# Single substitutions in a nanobody designed against a DUF559 domain-containing protein

Target, a DUF559 domain-containing protein (possibly one domain of it): MPVYIPSRYLGSLNIESKAKVPTKTQSDIKKAHAKLQARIQRNLIGLPPYEQEYLFHPSRKWRMDYAWPDSKLALEVHGGHHTKGRHTRGLGFANDREKMNEAQLLGWIVIEVTTDNIPQMRGWIEHALDIRNGDQ

Starting nanobody (VHH): QVQLVESGGGLVQPGGSLRLSCAASRSISTFRSVGWYRQAPGKERESVASHRYGDGIKYADSVKGRFTISRDNAKNTVYLQMNSLKPEDTAVYYCTTKRYRAEEPSWGQGTQVTVSS

This is the structural model for those sequences.
């Protein structure tokens, strides 16, 4: 792990253009997240009504980002995987695996997307809906 | 396959009302569309009313203002409220659903509506 350098030392390296206050970095993350959610929702136009932040589990407070509960179909959006240690580290990673296993055991189809496969998202969701609606 | 069972048909006098029901064997909330068709003796089957997510509700010109399609997703049921009935509304009425990828809709067996004095 590189040595942490207090910000007053970094100033001597002409890093004022690099010195972002933590609120700016958090603001950038919030802005990117909002843009991703907007892109997702545009790709859901014309599909049946969905619920957001849906509590699917009888005893745990796990939420699906988007859900069609009558079909037990959920959509999970994974943005910012470069900056989220939770999904790649210890307890956060294990909890996400538990969530997905329990969803499957409760009969849910969970479609998971990142920014790279949003173009395929609509087709996967339509296919899953048809499976629930009696696909041949 | 989804099974659709229509009910609520019968004999009614002109000007009367009927409400048709279509019970589905599974959730209808996530189908691409639901609708009603009818076929009168000697005529081709025609669309009466439909609801498609994204496109809204559409009615045949001959029934606009008189018929209303609705659904109760909690009961897996589609309705057709028929008001101001006319003899020309006499037909077998069929409930239909359509999935996103399937080429063919699913159909009920129909319910007879007869409008006669």
């Amino acid at each position: 792990m590189p040595v942490y350098i207090p910000s007053r030392y970094l100033g001597s390296l002409n890093i004022e253009s690099k010195a972002k206050v933590p609120t700016k970095t958090q603001s950038d993350i919030k802005k990117a997240h909002a843009k991703l959610q907007a892109r997702i929702q545009r790709n859901l136009i014309g599909l049946p009504p969905y619920e957001q932040e849906y509590l699917f589990h009888p005893s745990r407070k796990w939420r699906m980002d988007y859900a069609w509960p009558d079909s037990k179909l959920a959509l999970e959006v994974h943005g910012g995987h470069h900056t989220k240690g939770r999904h790649t580290r210890g307890l956060g990673f294990a909890n996400d695996r538990e969530k997905m296993n329990e969803a499957q055991l409760l009969g849910w189809i969970v479609i998971e997307v990142t920014t790279d496969n949003i173009p395929q998202m609509r087709g996967w969701i339509e296919h899953a809906l048809d499976i629930r609606n009696g696909d041949q | 396959q989804v099974q659709l069972v229509e009910s609520g048909g019968g004999l009614v006098q002109p000007g009367g009302s009927l409400r048709l029901s279509c019970a589905a064997s599974r959730s209808i909330s996530t189908f691409r569309s639901v609708g009603w068709y009818r076929q009168a003796p000697g005529k081709e089957r025609e669309s009466v009313a439909s609801h498609r997510y994204g496109d809204g509700i559409k009615y045949a010109d001959s029934v606009k203002g008189r018929f209303t399609i609705s659904r109760d997703n909690a009961k897996n049921t589609v309705y057709l409220q028929m008001n101001s009935l006319k003899p020309e509304d006499t037909a077998v009425y069929y409930c239909t659903t359509k999935r996103y990828r399937a080429e063919e809709p699913s159909w009920g067996q129909g319910t007879q509506v007869t409008v006669s004095s």

The site on the target combined a loop from Gly46 to Pro49, the helical residues Asp70 and Ser71, and a helix spanning Arg122 to Asn133 with the short tail after it. Residues are numbered sequentially along each chain, not by an antibody scheme.

In the starting nanobody, Arg26, Thr30 and Phe31 of CDR1 gathered around target Asn133, while Ser29 and Thr30 hydrogen-bonded to target Asp70 and Ser71, respectively. Tyr53 of CDR2 rested on the target loop, and Arg99, Tyr100 and Arg101 of CDR3 lay along the helix and tail.

Each round made one substitution in the baseline, the best design up to that point, and was compared with it. All structures and outcomes described here were computed, and none was measured in an experiment.

## 1. Y53F

The first substitution removed the hydroxyl from nanobody Tyr53, which lay against target Leu47, Pro48 and Pro49. Predicted affinity decreased, and the starting design remained the baseline.

The phenylalanine variant could not be placed on the target with confidence. This suggested that the hydroxyl mattered, but it had shown no hydrogen bond to the target, so the contacts did not explain the loss.

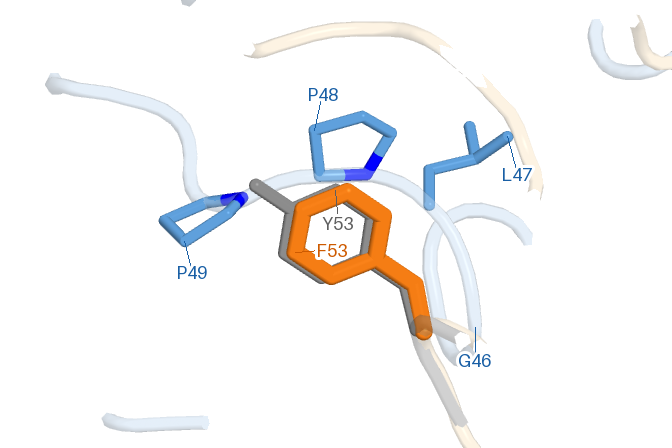
Y53F beside target Gly46, Leu47, Pro48 and Pro49, with the old side chain in gray, the new one in orange and target residues in blue, as in the other close-ups. In every panel, a dashed line is a polar contact in that particular model; the description keeps to bonds found in a majority of the models.

## 2. R99G

Arg99 of CDR3 touched target Asp130, Asn133 and Asp135 and hydrogen-bonded to the backbone of Gly134. With glycine in its place, the design came out ahead in the prediction and became the baseline.

Gly99 formed a backbone hydrogen bond to target Asp135. Nanobody Ala102 also reached Asp135 and Tyr53 reached target Gly46, while Thr30 lost a hydrogen bond to Asn133. Arginine might seem well suited to two nearby aspartates, but it had formed no salt bridge with either. Removing its bulk probably let the CDR3 main chain settle against the target's tail.

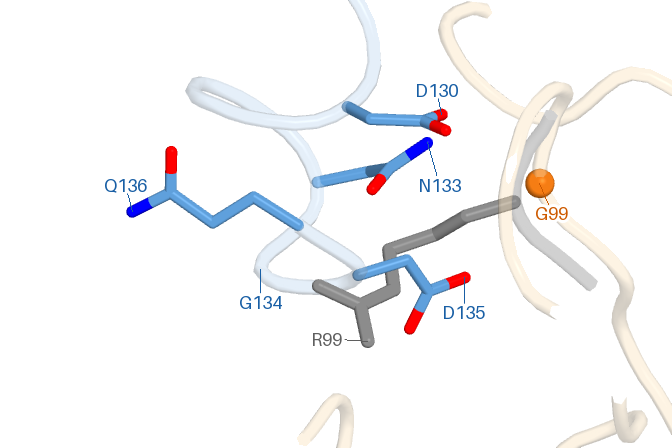
R99G with target Asp130, Asn133, Gly134, Asp135 and Gln136.

## 3. R101Q

Glutamine replaced nanobody Arg101, which contacted target Glu126, His127 and Asp130, hydrogen-bonding to His127 and, through its own backbone, to Asp130. Predicted affinity was essentially unchanged, and the baseline kept arginine.

Gln101 preserved the backbone bond and still lay against Glu126 and His127. It exchanged the His127 hydrogen bond for bonds to target Gln136 and the backbone of Gly123, while nanobody Tyr53 slipped away from Gly46. Positive charge thus appeared dispensable here when another long polar side chain could find partners.

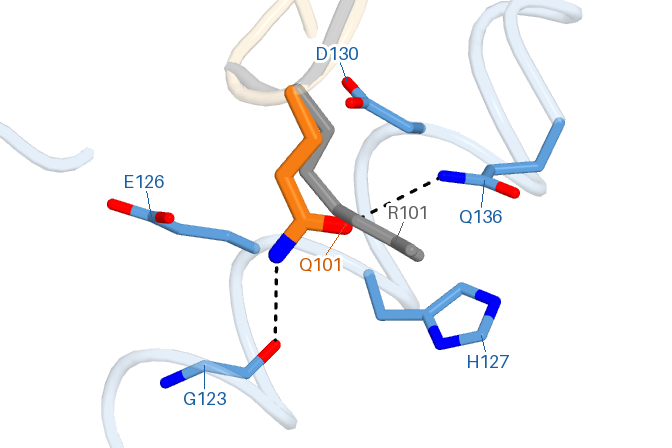
R101Q with target Gly123, Glu126, His127, Asp130 and Gln136.

## 4. Y53V

Nanobody Tyr53, by now covering the target loop from Gly46 to Pro49, was changed to valine. The variant came out behind in the prediction and was dropped.

Val53 reached only Leu47, and nanobody Tyr100 lost its hydrogen bond to the target's Gly46 backbone. Aromatic rings stack well against prolines, and a short, branched side chain probably could not span Pro48 and Pro49. Given the phenylalanine result, however, a ring alone did not seem sufficient.

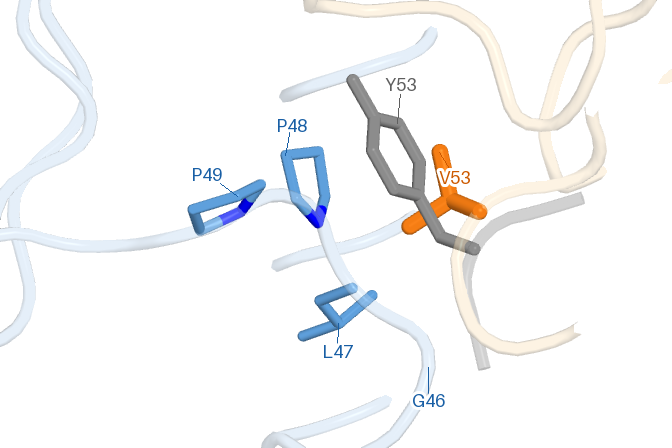
Y53V with target Gly46, Leu47, Pro48 and Pro49.

## 5. Y100V

Tyr100 of CDR3 sat between the target's loop and helix, touching Leu47, Pro48, Glu126 and Leu129. It also hydrogen-bonded to the Gly46 backbone and, through its own backbone, to Asp130. Replacing it with valine decreased predicted affinity sharply, so the baseline stood.

No reliable binding arrangement emerged for the variant. Valine is hydrophobic, but it was probably too short to fill the space between the two leucines and the proline.

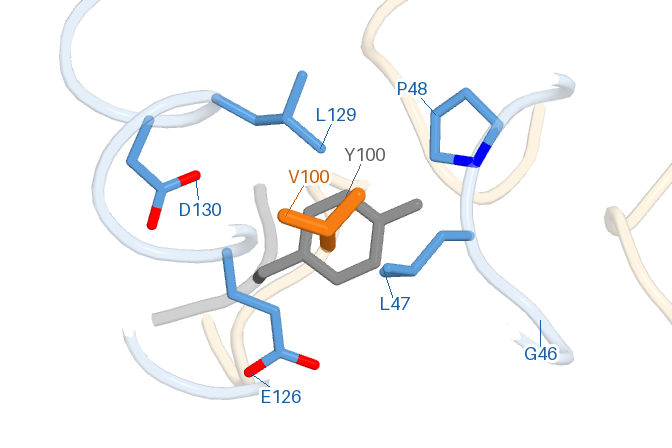
Y100V with target Gly46, Leu47, Pro48, Glu126, Leu129 and Asp130.

## 6. Y100W

The same Tyr100, bridging the target's loop and helix and bonded to Gly46, was next replaced by tryptophan. Predicted affinity increased, and Y100W joined R99G in the baseline.

Trp100 retained the contacts with Leu47, Pro48, Glu126 and Leu129 and the backbone bond to Asp130, and it now also rested against Asp130. The hydrogen bond to Gly46 disappeared, as did the contact between nanobody Tyr53 and that glycine. Covering this largely nonpolar patch with a broader ring was apparently worth more than the lost bond.

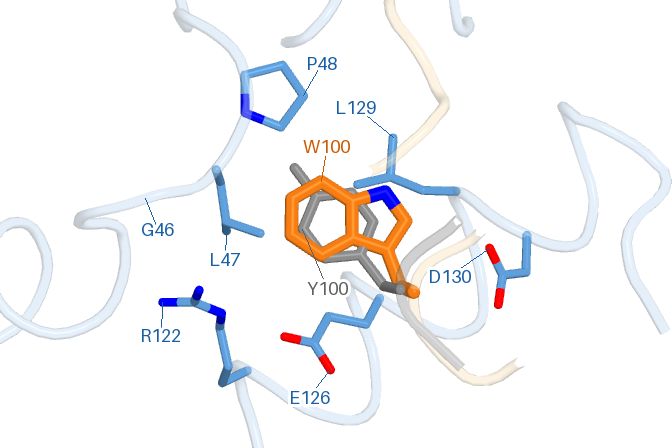
Y100W with target Gly46, Leu47, Pro48, Arg122, Glu126, Leu129 and Asp130.

## 7. P105L

Pro105, further along CDR3, had no persistent contact with the target and was changed to leucine. In the prediction this design fell behind the baseline, and proline was retained.

Leu105 made no lasting contact either. Nanobody Ser29, Thr30 and Ala102 gained hydrogen bonds to target Asp70, Asn133 and Asp130, respectively, but Trp100 no longer rested against Asp130. Proline restricts the backbone, so it may have helped hold CDR3 in a shape that seated the tryptophan.

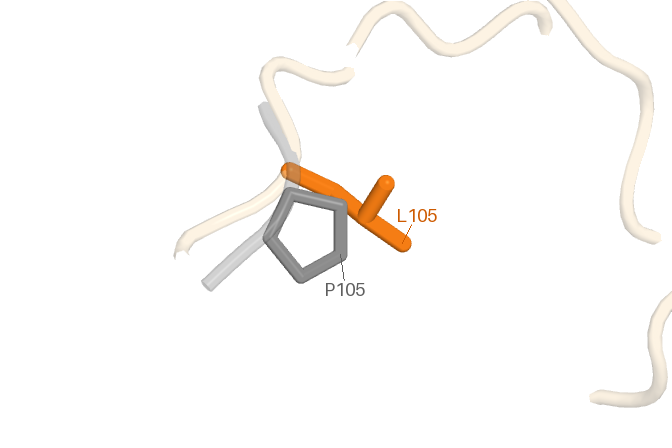
P105L, with no target residue near enough to be drawn.

## 8. G99D

Aspartate was substituted for nanobody Gly99, whose backbone hydrogen-bonded to target Asp135. A large decrease in predicted affinity followed, and glycine stayed.

Asp99 pressed against target Asp130 and Asp135, bringing like charges together, and the backbone bond was lost. A regained hydrogen bond from nanobody Thr30 to Asn133 did not compensate. Repulsion was the likely cause, although glycine's advantage over arginine too suggested that this position favored having no side chain.

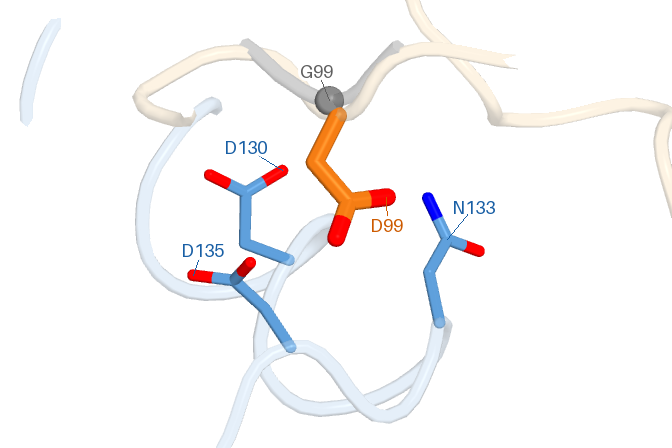
G99D with target Asp130, Asn133 and Asp135.

## 9. S29I

In this baseline, Ser29 of CDR1 only grazed target Pro48, Asp70 and Ser71. Its replacement by isoleucine came out behind in the prediction and was not carried forward.

Ile29 lay against Asp70, and nanobody Thr30 gained a hydrogen bond to target Asn133. The added contact was probably a poor one, since a bulky nonpolar group can shield a carboxylate from water without offering it a hydrogen bond.

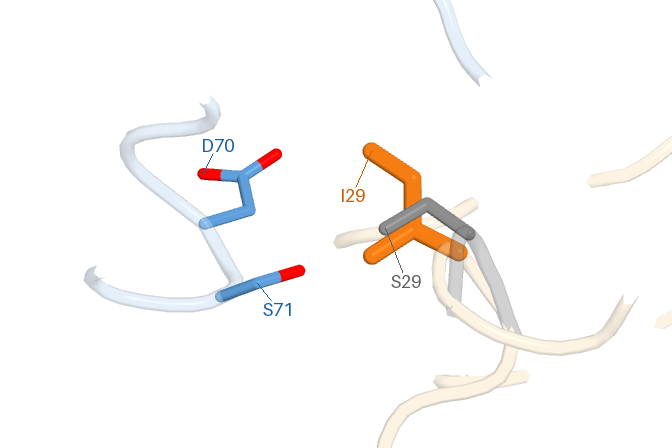
S29I with target Asp70 and Ser71.

## 10. E103T

Glu103 of CDR3, which made no sustained contact with the target, was changed to threonine. The substitution increased predicted affinity and entered the baseline alongside R99G and Y100W.

Thr103 likewise stayed clear of the target, and nanobody Arg101 lost its hydrogen bond to His127, so direct contacts did not account for the gain. Removing a negative charge from a loop facing target Glu126, Asp130 and Asp135 may have eased longer-range repulsion. An effect on loop shape was also possible.

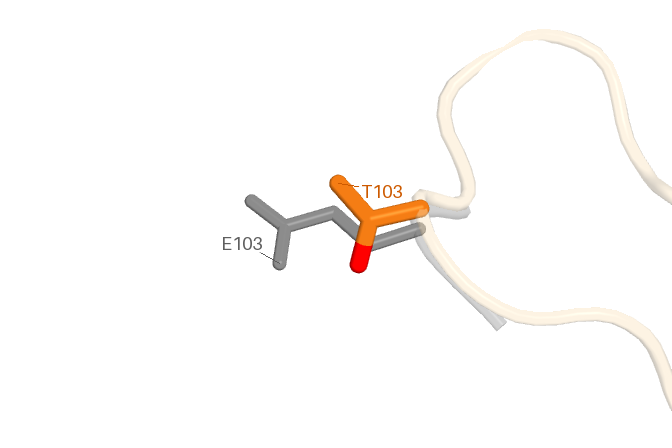
E103T, with no target residue within drawing range.

## 11. Y53N

Nanobody Tyr53, at this stage resting on target Pro48 and Pro49, was replaced by asparagine. The design came out far behind in the prediction, leaving the baseline unaltered.

Asn53 touched only Pro48, and nanobody Thr30 lost its close fit against target Arg132 and Asn133. A small polar group apparently could not stand in for the ring. Taken with phenylalanine and valine, this suggested that the position relied on the whole tyrosine, both ring and hydroxyl.

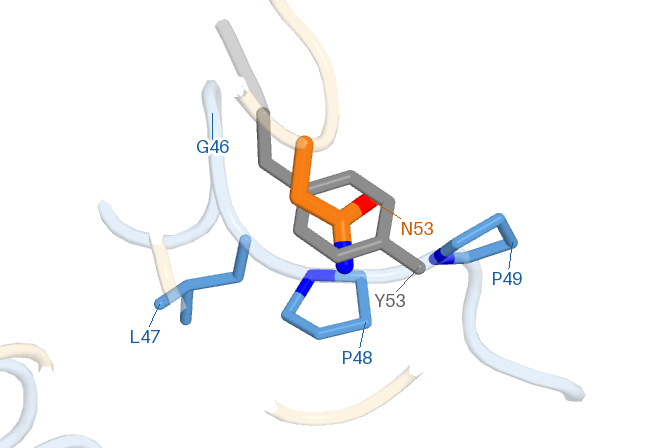
Y53N with target Gly46, Leu47, Pro48 and Pro49.

## 12. S29K

Lysine was introduced in place of nanobody Ser29, which lightly brushed target Pro48 and Asp70. Predicted affinity decreased steeply, and serine was kept.

Lys29 formed a salt bridge with Asp70, and nanobody Thr30 and Arg101 gained hydrogen bonds to Asn133 and His127, respectively. However, nanobody Arg26 lost its bond to the target's Arg132 backbone, and Thr30 no longer fitted snugly against Arg132 and Asn133. The long side chain may have displaced CDR1 from the end of the helix. As with isoleucine, more bulk beside Asp70 appeared unfavorable.

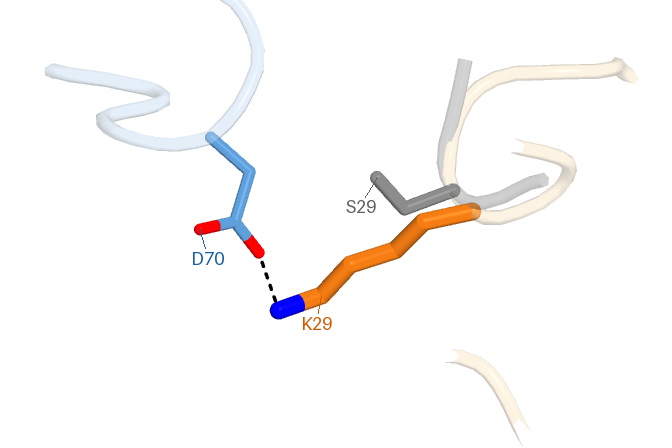
S29K with target Asp70.

## 13. W100E

Nanobody Trp100 contacted target Leu47, Pro48, Glu126, Leu129 and Asp130, with a backbone hydrogen bond to the last of these. Changing it to glutamate put the design far behind in the prediction, and tryptophan remained.

The modelling gave no dependable position for this variant on the target. Glutamate would remove the aromatic surface and put a negative charge near Glu126 and Asp130, and both changes probably contributed.

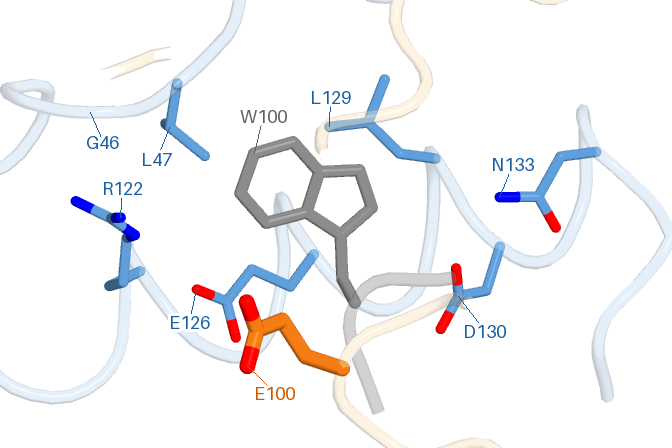
W100E, overlaid on the earlier design's pose, with target Gly46, Leu47, Arg122, Glu126, Leu129, Asp130 and Asn133.

## 14. R101P

Proline replaced nanobody Arg101, which now touched target His127 and held Asp130 through both a salt bridge and a backbone hydrogen bond. The decrease in predicted affinity was large, and the substitution was discarded.

The complex could not be modelled with confidence. Glutamine had been tolerated with the backbone bond intact, so the loss of charge was unlikely to be the main cause. Proline lacks the amide hydrogen needed to donate such a bond, and it may also have distorted the main chain next to Trp100.

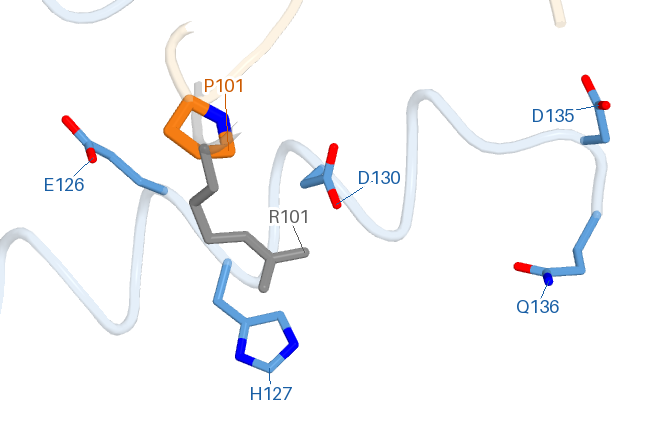
R101P with target Glu126, His127, Asp130, Asp135 and Gln136.

## 15. S27M

Ser27 of CDR1, in only marginal contact with target Asp70, was changed to methionine. The two designs came out about level in the prediction, and the baseline retained serine.

Met27 lay against Asp70, and nanobody Arg101 regained its hydrogen bond to target His127. This peripheral position seemed to have room for a larger side chain, but a nonpolar contact with aspartate probably offered little.

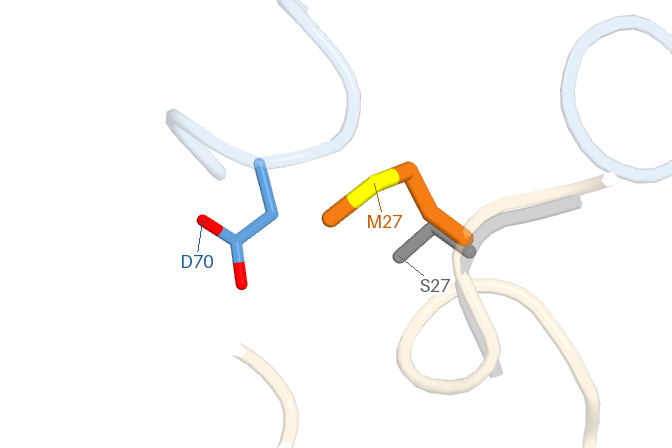
S27M with target Asp70.

## The resulting design

The best design overall came from round 10 and carried R99G, Y100W and E103T. Its predicted affinity was far higher than that of the starting nanobody, although confidence in the modelled interface was only moderate.

Final nanobody: QVQLVESGGGLVQPGGSLRLSCAASRSISTFRSVGWYRQAPGKERESVASHRYGDGIKYADSVKGRFTISRDNAKNTVYLQMNSLKPEDTAVYYCTTKGWRATEPSWGQGTQVTVSS

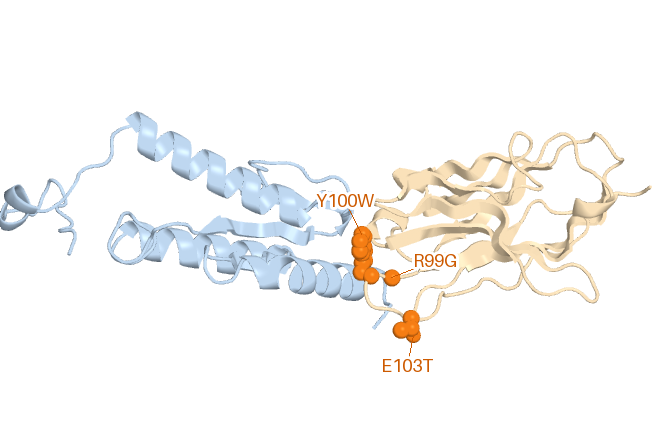
The whole final complex, with the target in pale blue, the nanobody in pale orange and the side chains that differ from the start as orange spheres.

## What the predictions favored at this site

The predictions favored a large aromatic residue at nanobody position 100, between target Leu47, Pro48, Glu126 and Leu129. Tryptophan surpassed tyrosine, whereas valine and glutamate fared very poorly. On either side, main-chain hydrogen bonds appeared important: glycine suited position 99 beside target Asp135, and position 101 accepted arginine or glutamine, both bonding through the backbone to Asp130, but not proline.

Nanobody position 53 favored tyrosine over target Pro48 and Pro49. In CDR1, Arg26, Thr30 and Phe31 held the helix end at target Arg132 and Asn133, though none was varied. Position 29 did best with its small serine, while position 27 tolerated methionine without benefit.

The predictions argued against acidic side chains near target Glu126, Asp130 and Asp135, and against added bulk at position 29 even when it brought a salt bridge. They also favored threonine over glutamate at position 103 and proline over leucine at 105, so CDR3 residues with no lasting target contact deserved attention as well.